# Side-chain replacements in a nanobody against a bacterial gamma-glutamylcyclotransferase

An arginine on one helix of this bacterial gamma-glutamylcyclotransferase stands out at the binding site, where it meets two acidic side chains of the starting nanobody. All structures and binding effects described here are computed; no binder was made or assayed.

Target sequence: MDPWFNKKFCDRCGKSLADGFSMSRFNTQALCHDCLEEERQHPDYQKAVDAELAALRSGNRNFEGIGWPGKNGRVK

Starting nanobody: QVQLVESGGGLVQPGGRLRLSCAASGFTFNFPYFQWYRQSPGTERELVAAIFLDNGEIDYGDSVKGRFTISRDNAKTTVYLEMNSLKPEDTATYYCSALDDLYWYWGRGTQVTVSS

In silico complex, binder last:
């Protein structure tokens, strides 16, 4: 079974994942909806999404994202 | 909360065929990316097939190329994996997953067992 099915707490904020979760678009963390929305509002969100899709197109299944810079940080 | 559901798995003899389906209740697929992957106990997951729904580009894992075909229905409600010439090494749990603008989605898998 995929190890994400066993996640119980958000890797970033510690909130329970019982109400649902998905994966970060910037790294490999399992995130609650609040943390996912924070990522979506981040100015580098599209850069993270584009990098992820580019890695998928090149066959790179080991891509770990471009890194989460924090709410107020920027990806270099 | 979108949930993907895989179906169509089962026990089949070597050389046999199966068709897997992946569907989501309550919406149509308009994801940029969709994939089938598989995993056996004690191994890392392996890409089986992927489709980029914006341009229709398709990618297959080297071990299944020429034997498996990914497709979707015209209404974009179901994605399929047609598996032909099945071998014992194809035995695994098969998962579908998809990526939209916001989230990754995945199912809990369907078992395929190829054994004589």
């Amino acid at each position: 079974m995929d190890p994400w099915f066993n996640k119980k707490f958000c890797d970033r904020c510690g909130k329970s994942l019982a109400d649902g979760f998905s994966m970060s678009r910037f790294n490999t963390q399992a995130l609650c909806h609040d943390c996912l929305e924070e990522e979506r509002q981040h100015p580098d969100y599209q850069k993270a999404v584009d990098a992820e899709l580019a890695a998928l197109r090149s066959g790179n299944r080991n891509f770990e994202g471009i890194g989460w810079p924090g709410k107020n940080g920027r990806v270099k | 909360q979108v949930q993907l559901v895989e179906s169509g798995g089962g026990l089949v003899q070597p050389g046999g065929r199966l068709r897997l389906s992946c569907a989501a209740s309550g919406f149509t697929f308009n994801f940029p990316y969709f994939q089938w992957y598989r995993q056996s106990p004690g191994t890392e997951r392996e890409l089986v097939a992927a489709i980029f729904l914006d341009n229709g580009e398709i990618d297959y894992g080297d071990s299944v190329k020429g034997r498996f075909t990914i497709s979707r229905d015209n209404a974009k409600t179901t994605v399929y994996l047609e598996m032909n010439s099945l071998k014992p090494e194809d035995t695994a749990t098969y998962y579908c997953s998809a990526l939209d603008d916001l989230y990754w989605y995945w199912g809990r898998g369907t078992q395929v067992t190829v054994s004589s």

Residues are numbered sequentially along each chain. Each mutant is built on and compared with the template, the best design up to that point. Replacements are always in the binder.

## Mutant 1

Asp100 to Glu with Tyr103 to Val, both in CDR3, is predicted to be a large loss for binding. In the template, Asp100 forms a backbone hydrogen bond with target Arg25, and Tyr103 rests against target Ser22 and Leu36. The mutant has no reliable pose, but valine may be too short to replace the ring.

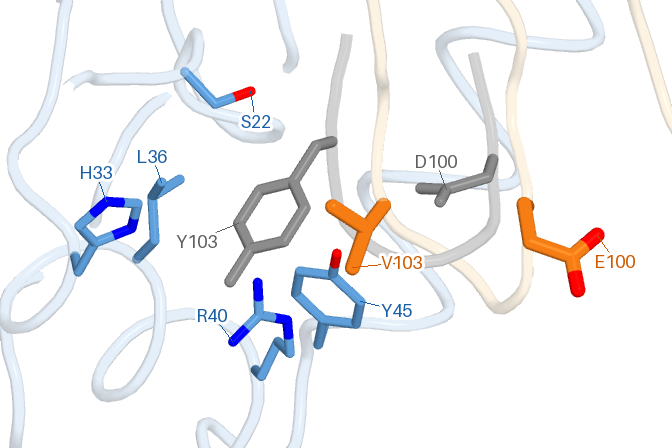
Tyr103 to Val and Asp100 to Glu near target Ser22, Leu36 and Arg40, with old side chains gray, new ones orange and target residues blue. These views use one predicted model apiece and draw its polar contacts as dashes; the text counts only contacts that most of the models share.

## Mutant 2

Upon replacement of Tyr33 by Leu, Phe52 by Met and Leu102 by Ile, the modelled complex forms far less readily. The original rings, in CDR1 and CDR2, both cover target Leu56, while Leu102 meets target Arg40. No dependable pose emerges; removing both rings may strip too much packing from the helix.

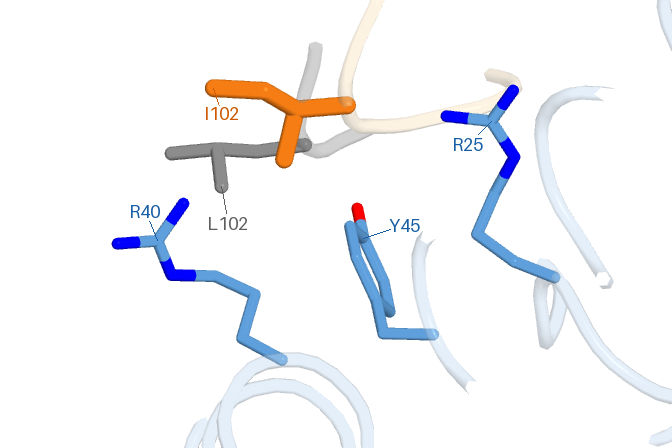
Leu102 to Ile beside target Arg25, Arg40 and Tyr45.

## Mutant 3

Glu57 to Gln with Leu102 to Tyr raises predicted binding over the template. In CDR2, Gln57 trades a salt bridge with target Arg57 for a hydrogen bond to its backbone. Tyr102 keeps the contact with target Arg40, plausibly offering its guanidinium a flatter surface. Although hydrogen bonds to target Asp2 and Tyr45 disappear elsewhere, both replacements enter the template.

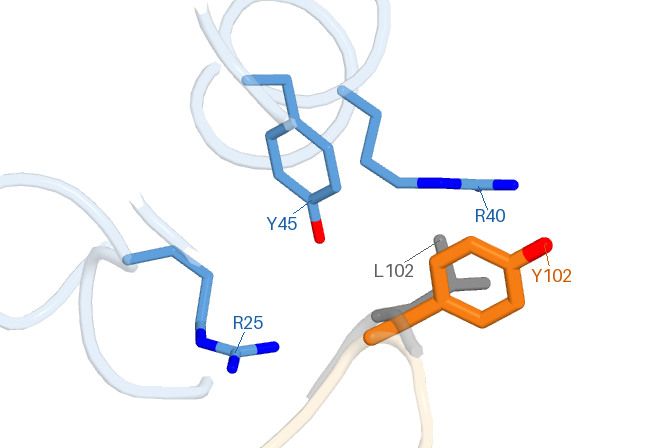
Leu102 to Tyr beside target Arg25, Arg40 and Tyr45.

## Mutant 4

Following Ala50 to Gln and Trp104 to Tyr, the complex shows severely impaired predicted binding. Ala50 only grazes target Arg61, whereas Gln50 hydrogen-bonds to the backbone of target Leu56. Tyr104 keeps the hydrogen bonds to target Ser22 and Glu52 but loses the indole's packing against Glu52 and Leu56. Binder Tyr33 also releases target Arg61. New contacts elsewhere apparently fail to compensate.

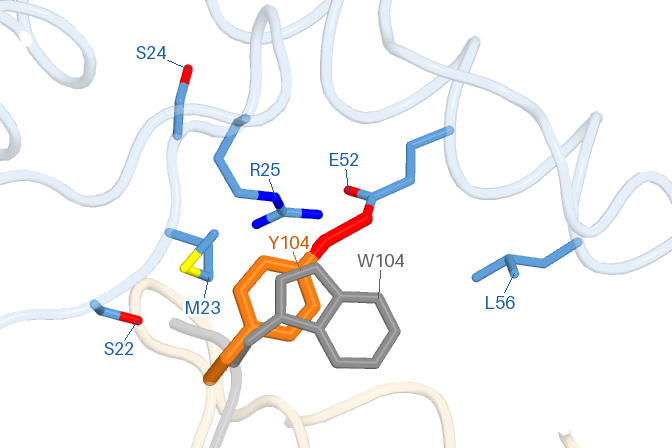
Trp104 to Tyr among target Ser22, Met23, Glu52 and Leu56.

## Mutant 5

The binder bearing Tyr33 to Arg, Asp54 to Glu and Tyr103 to Trp is expected to engage the target far less tightly than the template does. The originals contact target Arg61, Arg57 and Leu36, respectively. The mutant cannot be placed with confidence, though Arg33 could introduce repulsion where tyrosine hydrogen-bonds to an arginine.

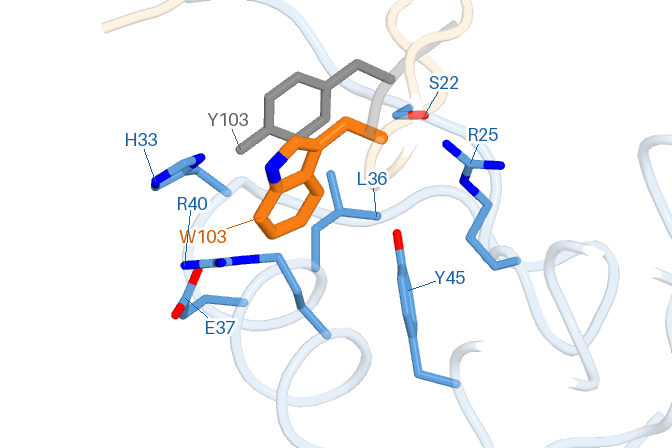
Tyr103 to Trp near target Ser22, Leu36 and Arg40.

## Mutant 6

Gln57 to Asp with Trp104 to Phe amounts to a large predicted loss. The model settles on no reliable pose. Aspartate may be too short to reach the backbone of target Arg57, and phenylalanine lacks both the indole's breadth and a side-chain donor for target Glu52.

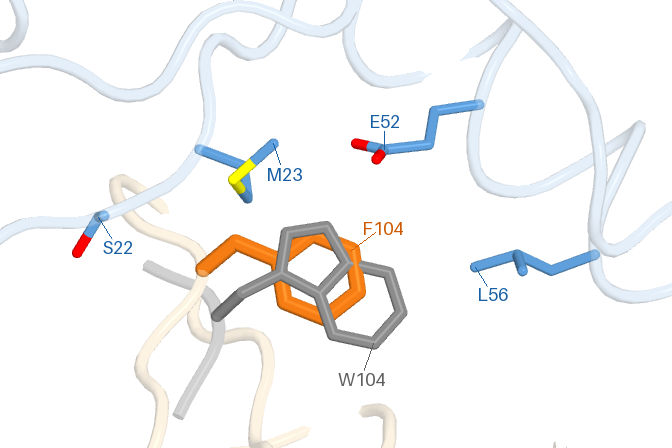
Trp104 to Phe among target Ser22, Met23, Glu52 and Leu56.

## Mutant 7

With Thr28 to Ile, Phe52 to Trp and Tyr102 to Leu, the modelled complex forms less readily. Position 28 makes no lasting contact either way. Trp52 adds target Leu53 to its packing, and Leu102 still meets target Arg40, but binder Gln57 and Gln1 lose hydrogen bonds to the target backbone. The larger indole may displace its neighbours.

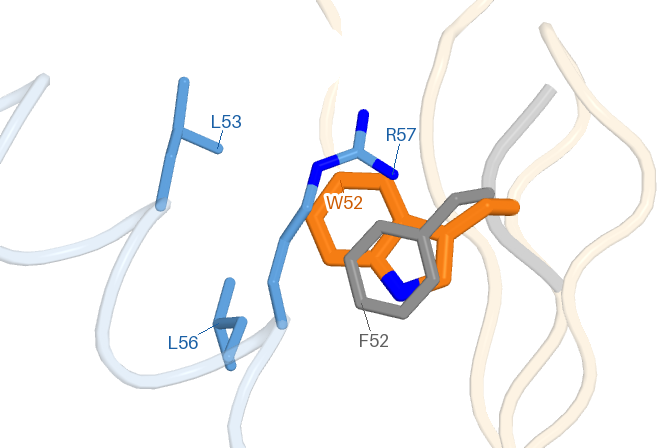
Phe52 to Trp against target Leu53, Leu56 and Arg57.

## Mutant 8

Ala50 to Gly with Asp100 to Ile sends predicted binding far below the template's. The original residues only brush target Arg61 and Arg25, respectively, and the mutant lacks a trustworthy pose. Direct contacts do not explain the result.

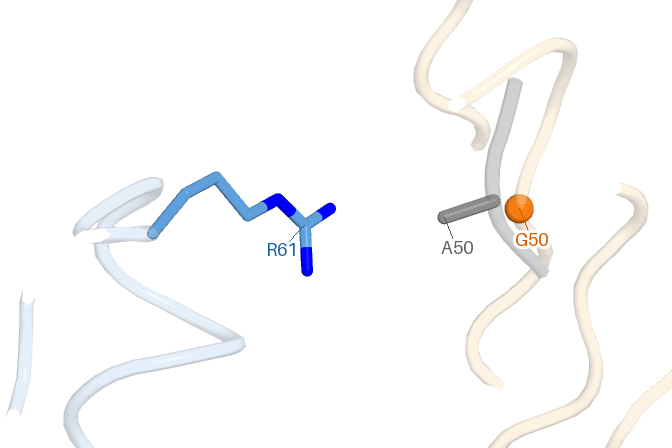
Ala50 to Gly near target Arg61.

## Mutant 9

After Asp59 to Asn and Leu99 to Ser, computed binding is severely impaired. Asp59 in CDR2 forms a salt bridge with target Arg61, and Leu99 in CDR3 lies against target Arg25. The mutant's placement is uncertain, but losing both a charge pair and a nonpolar contact is a plausible cause.

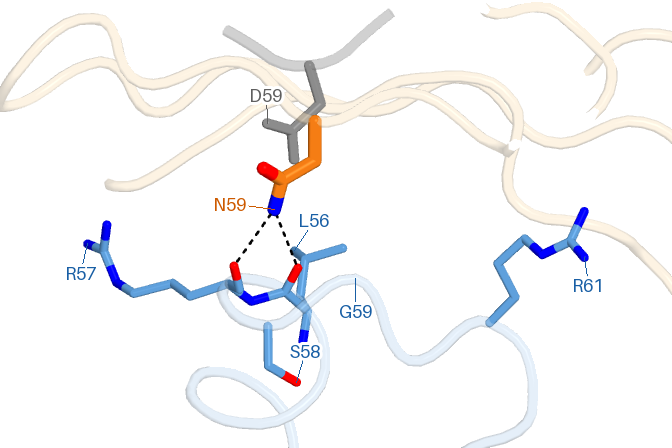
Asp59 to Asn near target Arg57, Gly59 and Arg61.

## Mutant 10

The binder bearing Pro32 to Ile and Asn55 to Asp is predicted to engage the target far more tightly than the template does. Unlike proline, Ile32 in CDR1 packs against target Leu53. In CDR2, Asp55 turns a glancing contact with target Arg57 into a salt bridge alongside that of Asp54. Both suit a helix presenting leucine and arginine, although their contributions cannot be separated. This mutant becomes the template.

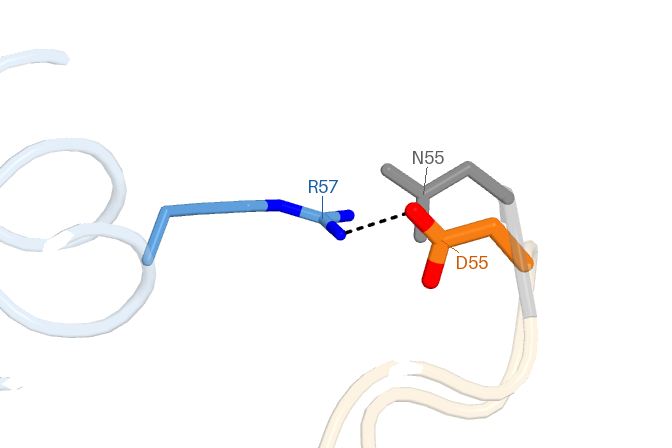
Asn55 to Asp beside target Arg57.

## Mutant 11

Ile32 to Trp, Phe52 to Trp and Asp101 to Asn together count as a loss for predicted binding. The tryptophans retain their predecessors' partners, and position 101 stays marginal. However, binder Tyr33 loses its packing on target Leu56, and Trp104 on target Met23, suggesting that the added bulk disturbs the fit.

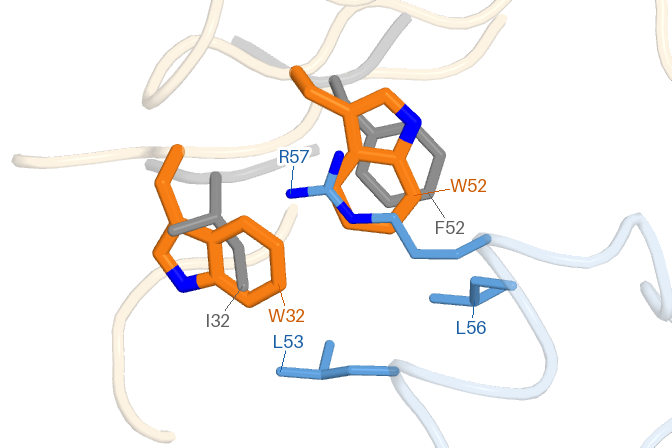
Phe52 to Trp and Ile32 to Trp near target Leu53, Leu56 and Arg57.

## Mutant 12

Upon replacement of Phe29 by Ser, Leu53 by Met and Asp101 by Arg, the modelled complex forms more readily. Binder positions 29 and 53 have no persistent target contact before or after. Arg101 gains a backbone hydrogen bond with target Arg25, which Asp101 scarcely reaches, so loop positioning may matter more than charge. All three are carried forward.

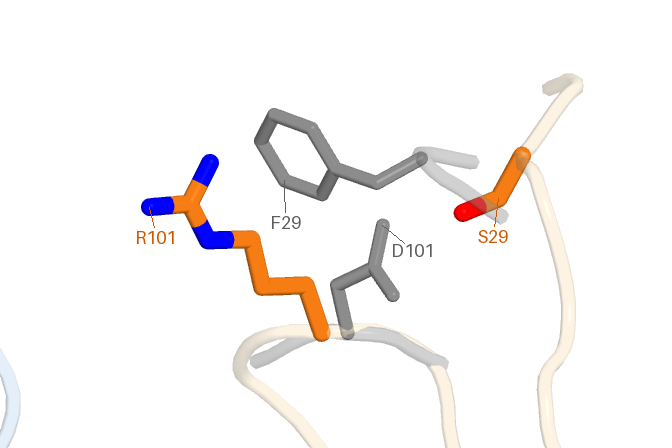
Asp101 to Arg and Phe29 to Ser, with no target residue close enough to be drawn.

## Mutant 13

Asp59 to Trp, Leu99 to Met and Arg101 to Lys put predicted binding far below the template's. Trp59 packs against target Arg61 in place of a salt bridge, and Met99 moves from target Arg25 to Leu53. Lys101 keeps its backbone hydrogen bond and adds one to target Tyr45, leaving the other two replacements the likelier causes.

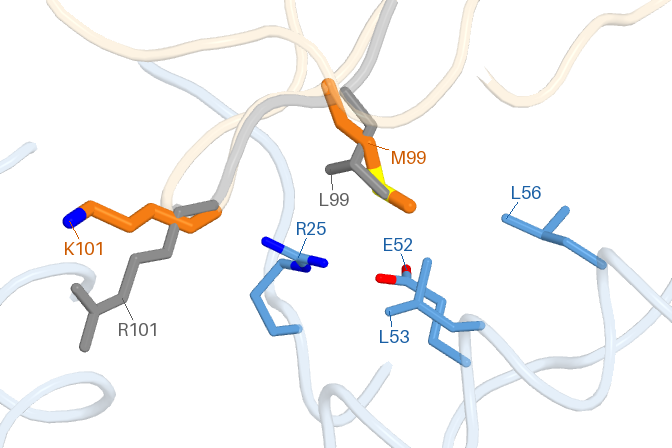
Leu99 to Met and Arg101 to Lys near target Arg25, Glu52 and Leu53.

## Mutant 14

Following Ala50 to Gln and Asp54 to Pro, the complex shows greatly weakened predicted binding. No convincing pose is found. Proline removes a carboxylate paired with target Arg57 and may distort CDR2, while glutamine adds bulk near target Arg61.

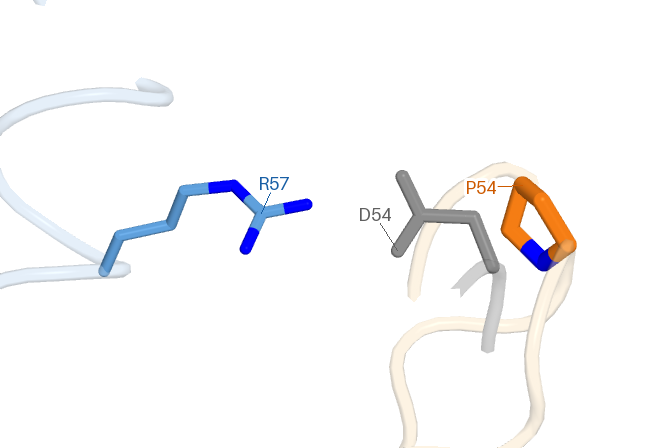
Asp54 to Pro beside target Arg57.

## Mutant 15

The binder bearing Tyr33 to Lys, Asp55 to His and Tyr102 to Phe is expected to hold the target far less tightly than the template does. Its pose is unresolved. Lys33 cannot reproduce the ring's packing on target Leu56, and His55 removes an acid from target Arg57. Either could outweigh the lost hydroxyl at 102, near target Arg40 and Tyr45.

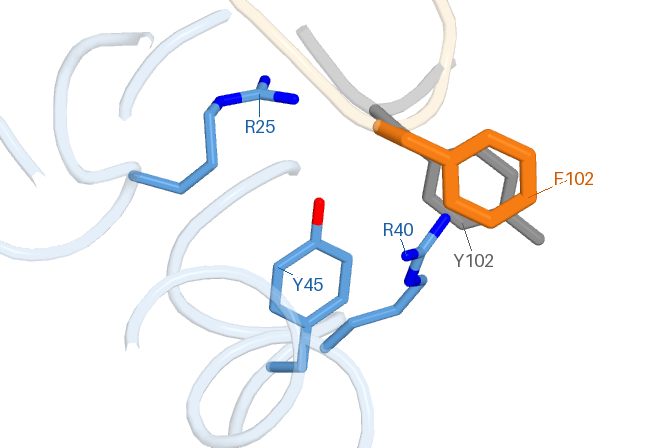
Tyr102 to Phe beside target Arg25, Arg40 and Tyr45.

## Mutant 16

Tyr102 to Gln with Tyr103 to Thr is a large loss for computed binding. Gln102 hardly reaches target Arg25, Arg40 or Tyr45, all contacted by the tyrosine. Thr103 preserves a hydrogen bond to target Arg40 but gives up packing on Ser22 and Leu36. Polar groups alone seem insufficient here.

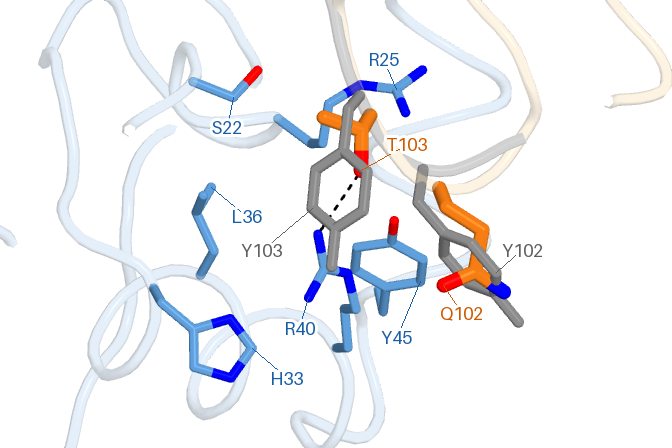
Tyr103 to Thr and Tyr102 to Gln near target Ser22, Leu36, Arg40 and Tyr45.

## Mutant 17

With Leu99 to Tyr and Tyr103 to Val, the modelled complex forms far less readily. Tyr99 adds a hydrogen bond to target Arg25 and packing on target Leu53. Val103 keeps only target Ser22, losing Leu36 and Arg40, and binder Trp104 no longer packs against target Glu52. These losses probably dominate.

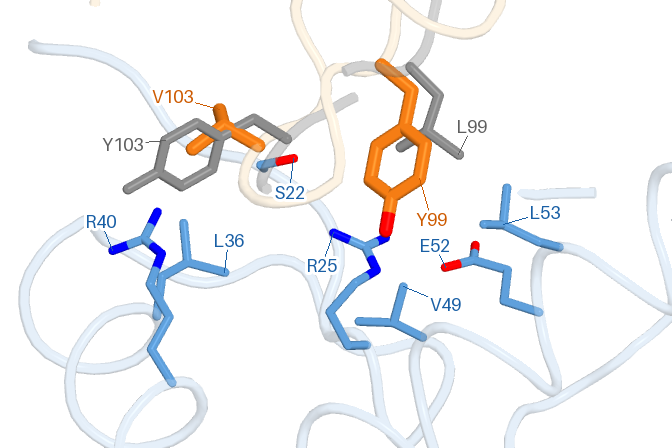
Leu99 to Tyr and Tyr103 to Val near target Arg25, Leu36, Arg40 and Leu53.

## What the target favors

The best design is mutant 12, predicted to bind far better than the starting nanobody through a confidently modelled interface. It carries Ser29, Ile32, Met53, Asp55, Gln57, Arg101 and Tyr102.

Final sequence: QVQLVESGGGLVQPGGRLRLSCAASGFTSNFIYFQWYRQSPGTERELVAAIFMDDGQIDYGDSVKGRFTISRDNAKTTVYLEMNSLKPEDTATYYCSALDRYYWYWGRGTQVTVSS

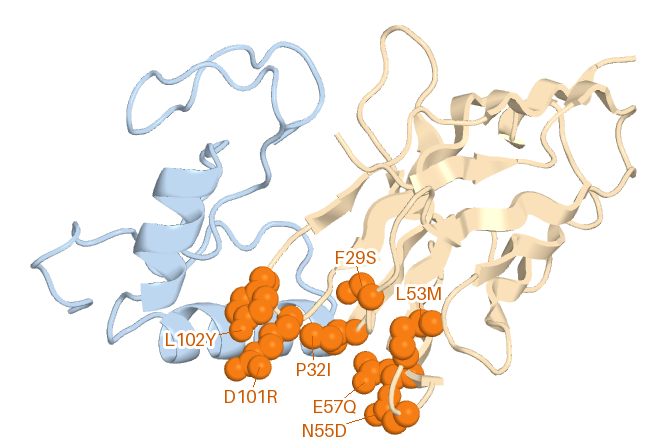
The final complex, with the target pale blue, the binder pale orange and side chains that differ from the start as orange spheres.

The predictions favor acidic CDR2 residues facing the target's arginines: Asp54 and Asp55 at Arg57, and Asp59 at Arg61. Binder position 57 accommodates a neutral amide. Binder Tyr33 and Phe52 cover target Leu56, and isoleucine appears sufficient at 32, although its contact with target Leu53 is not evident in the final model.

In CDR3, the predictions favor Leu99 against target Arg25, Tyr102 and Tyr103 around target Arg40, and Trp104 spanning target Met23, Glu52 and Leu56. Framework Tyr95 and Trp106 add packing on target Phe5 and Trp4, respectively.

Designs fare worse when they lose a CDR2 aspartate, replace Tyr33, shrink the rings at 102 to 104, or enlarge Phe52 to tryptophan. Because every mutant combines replacements, these preferences remain inferences.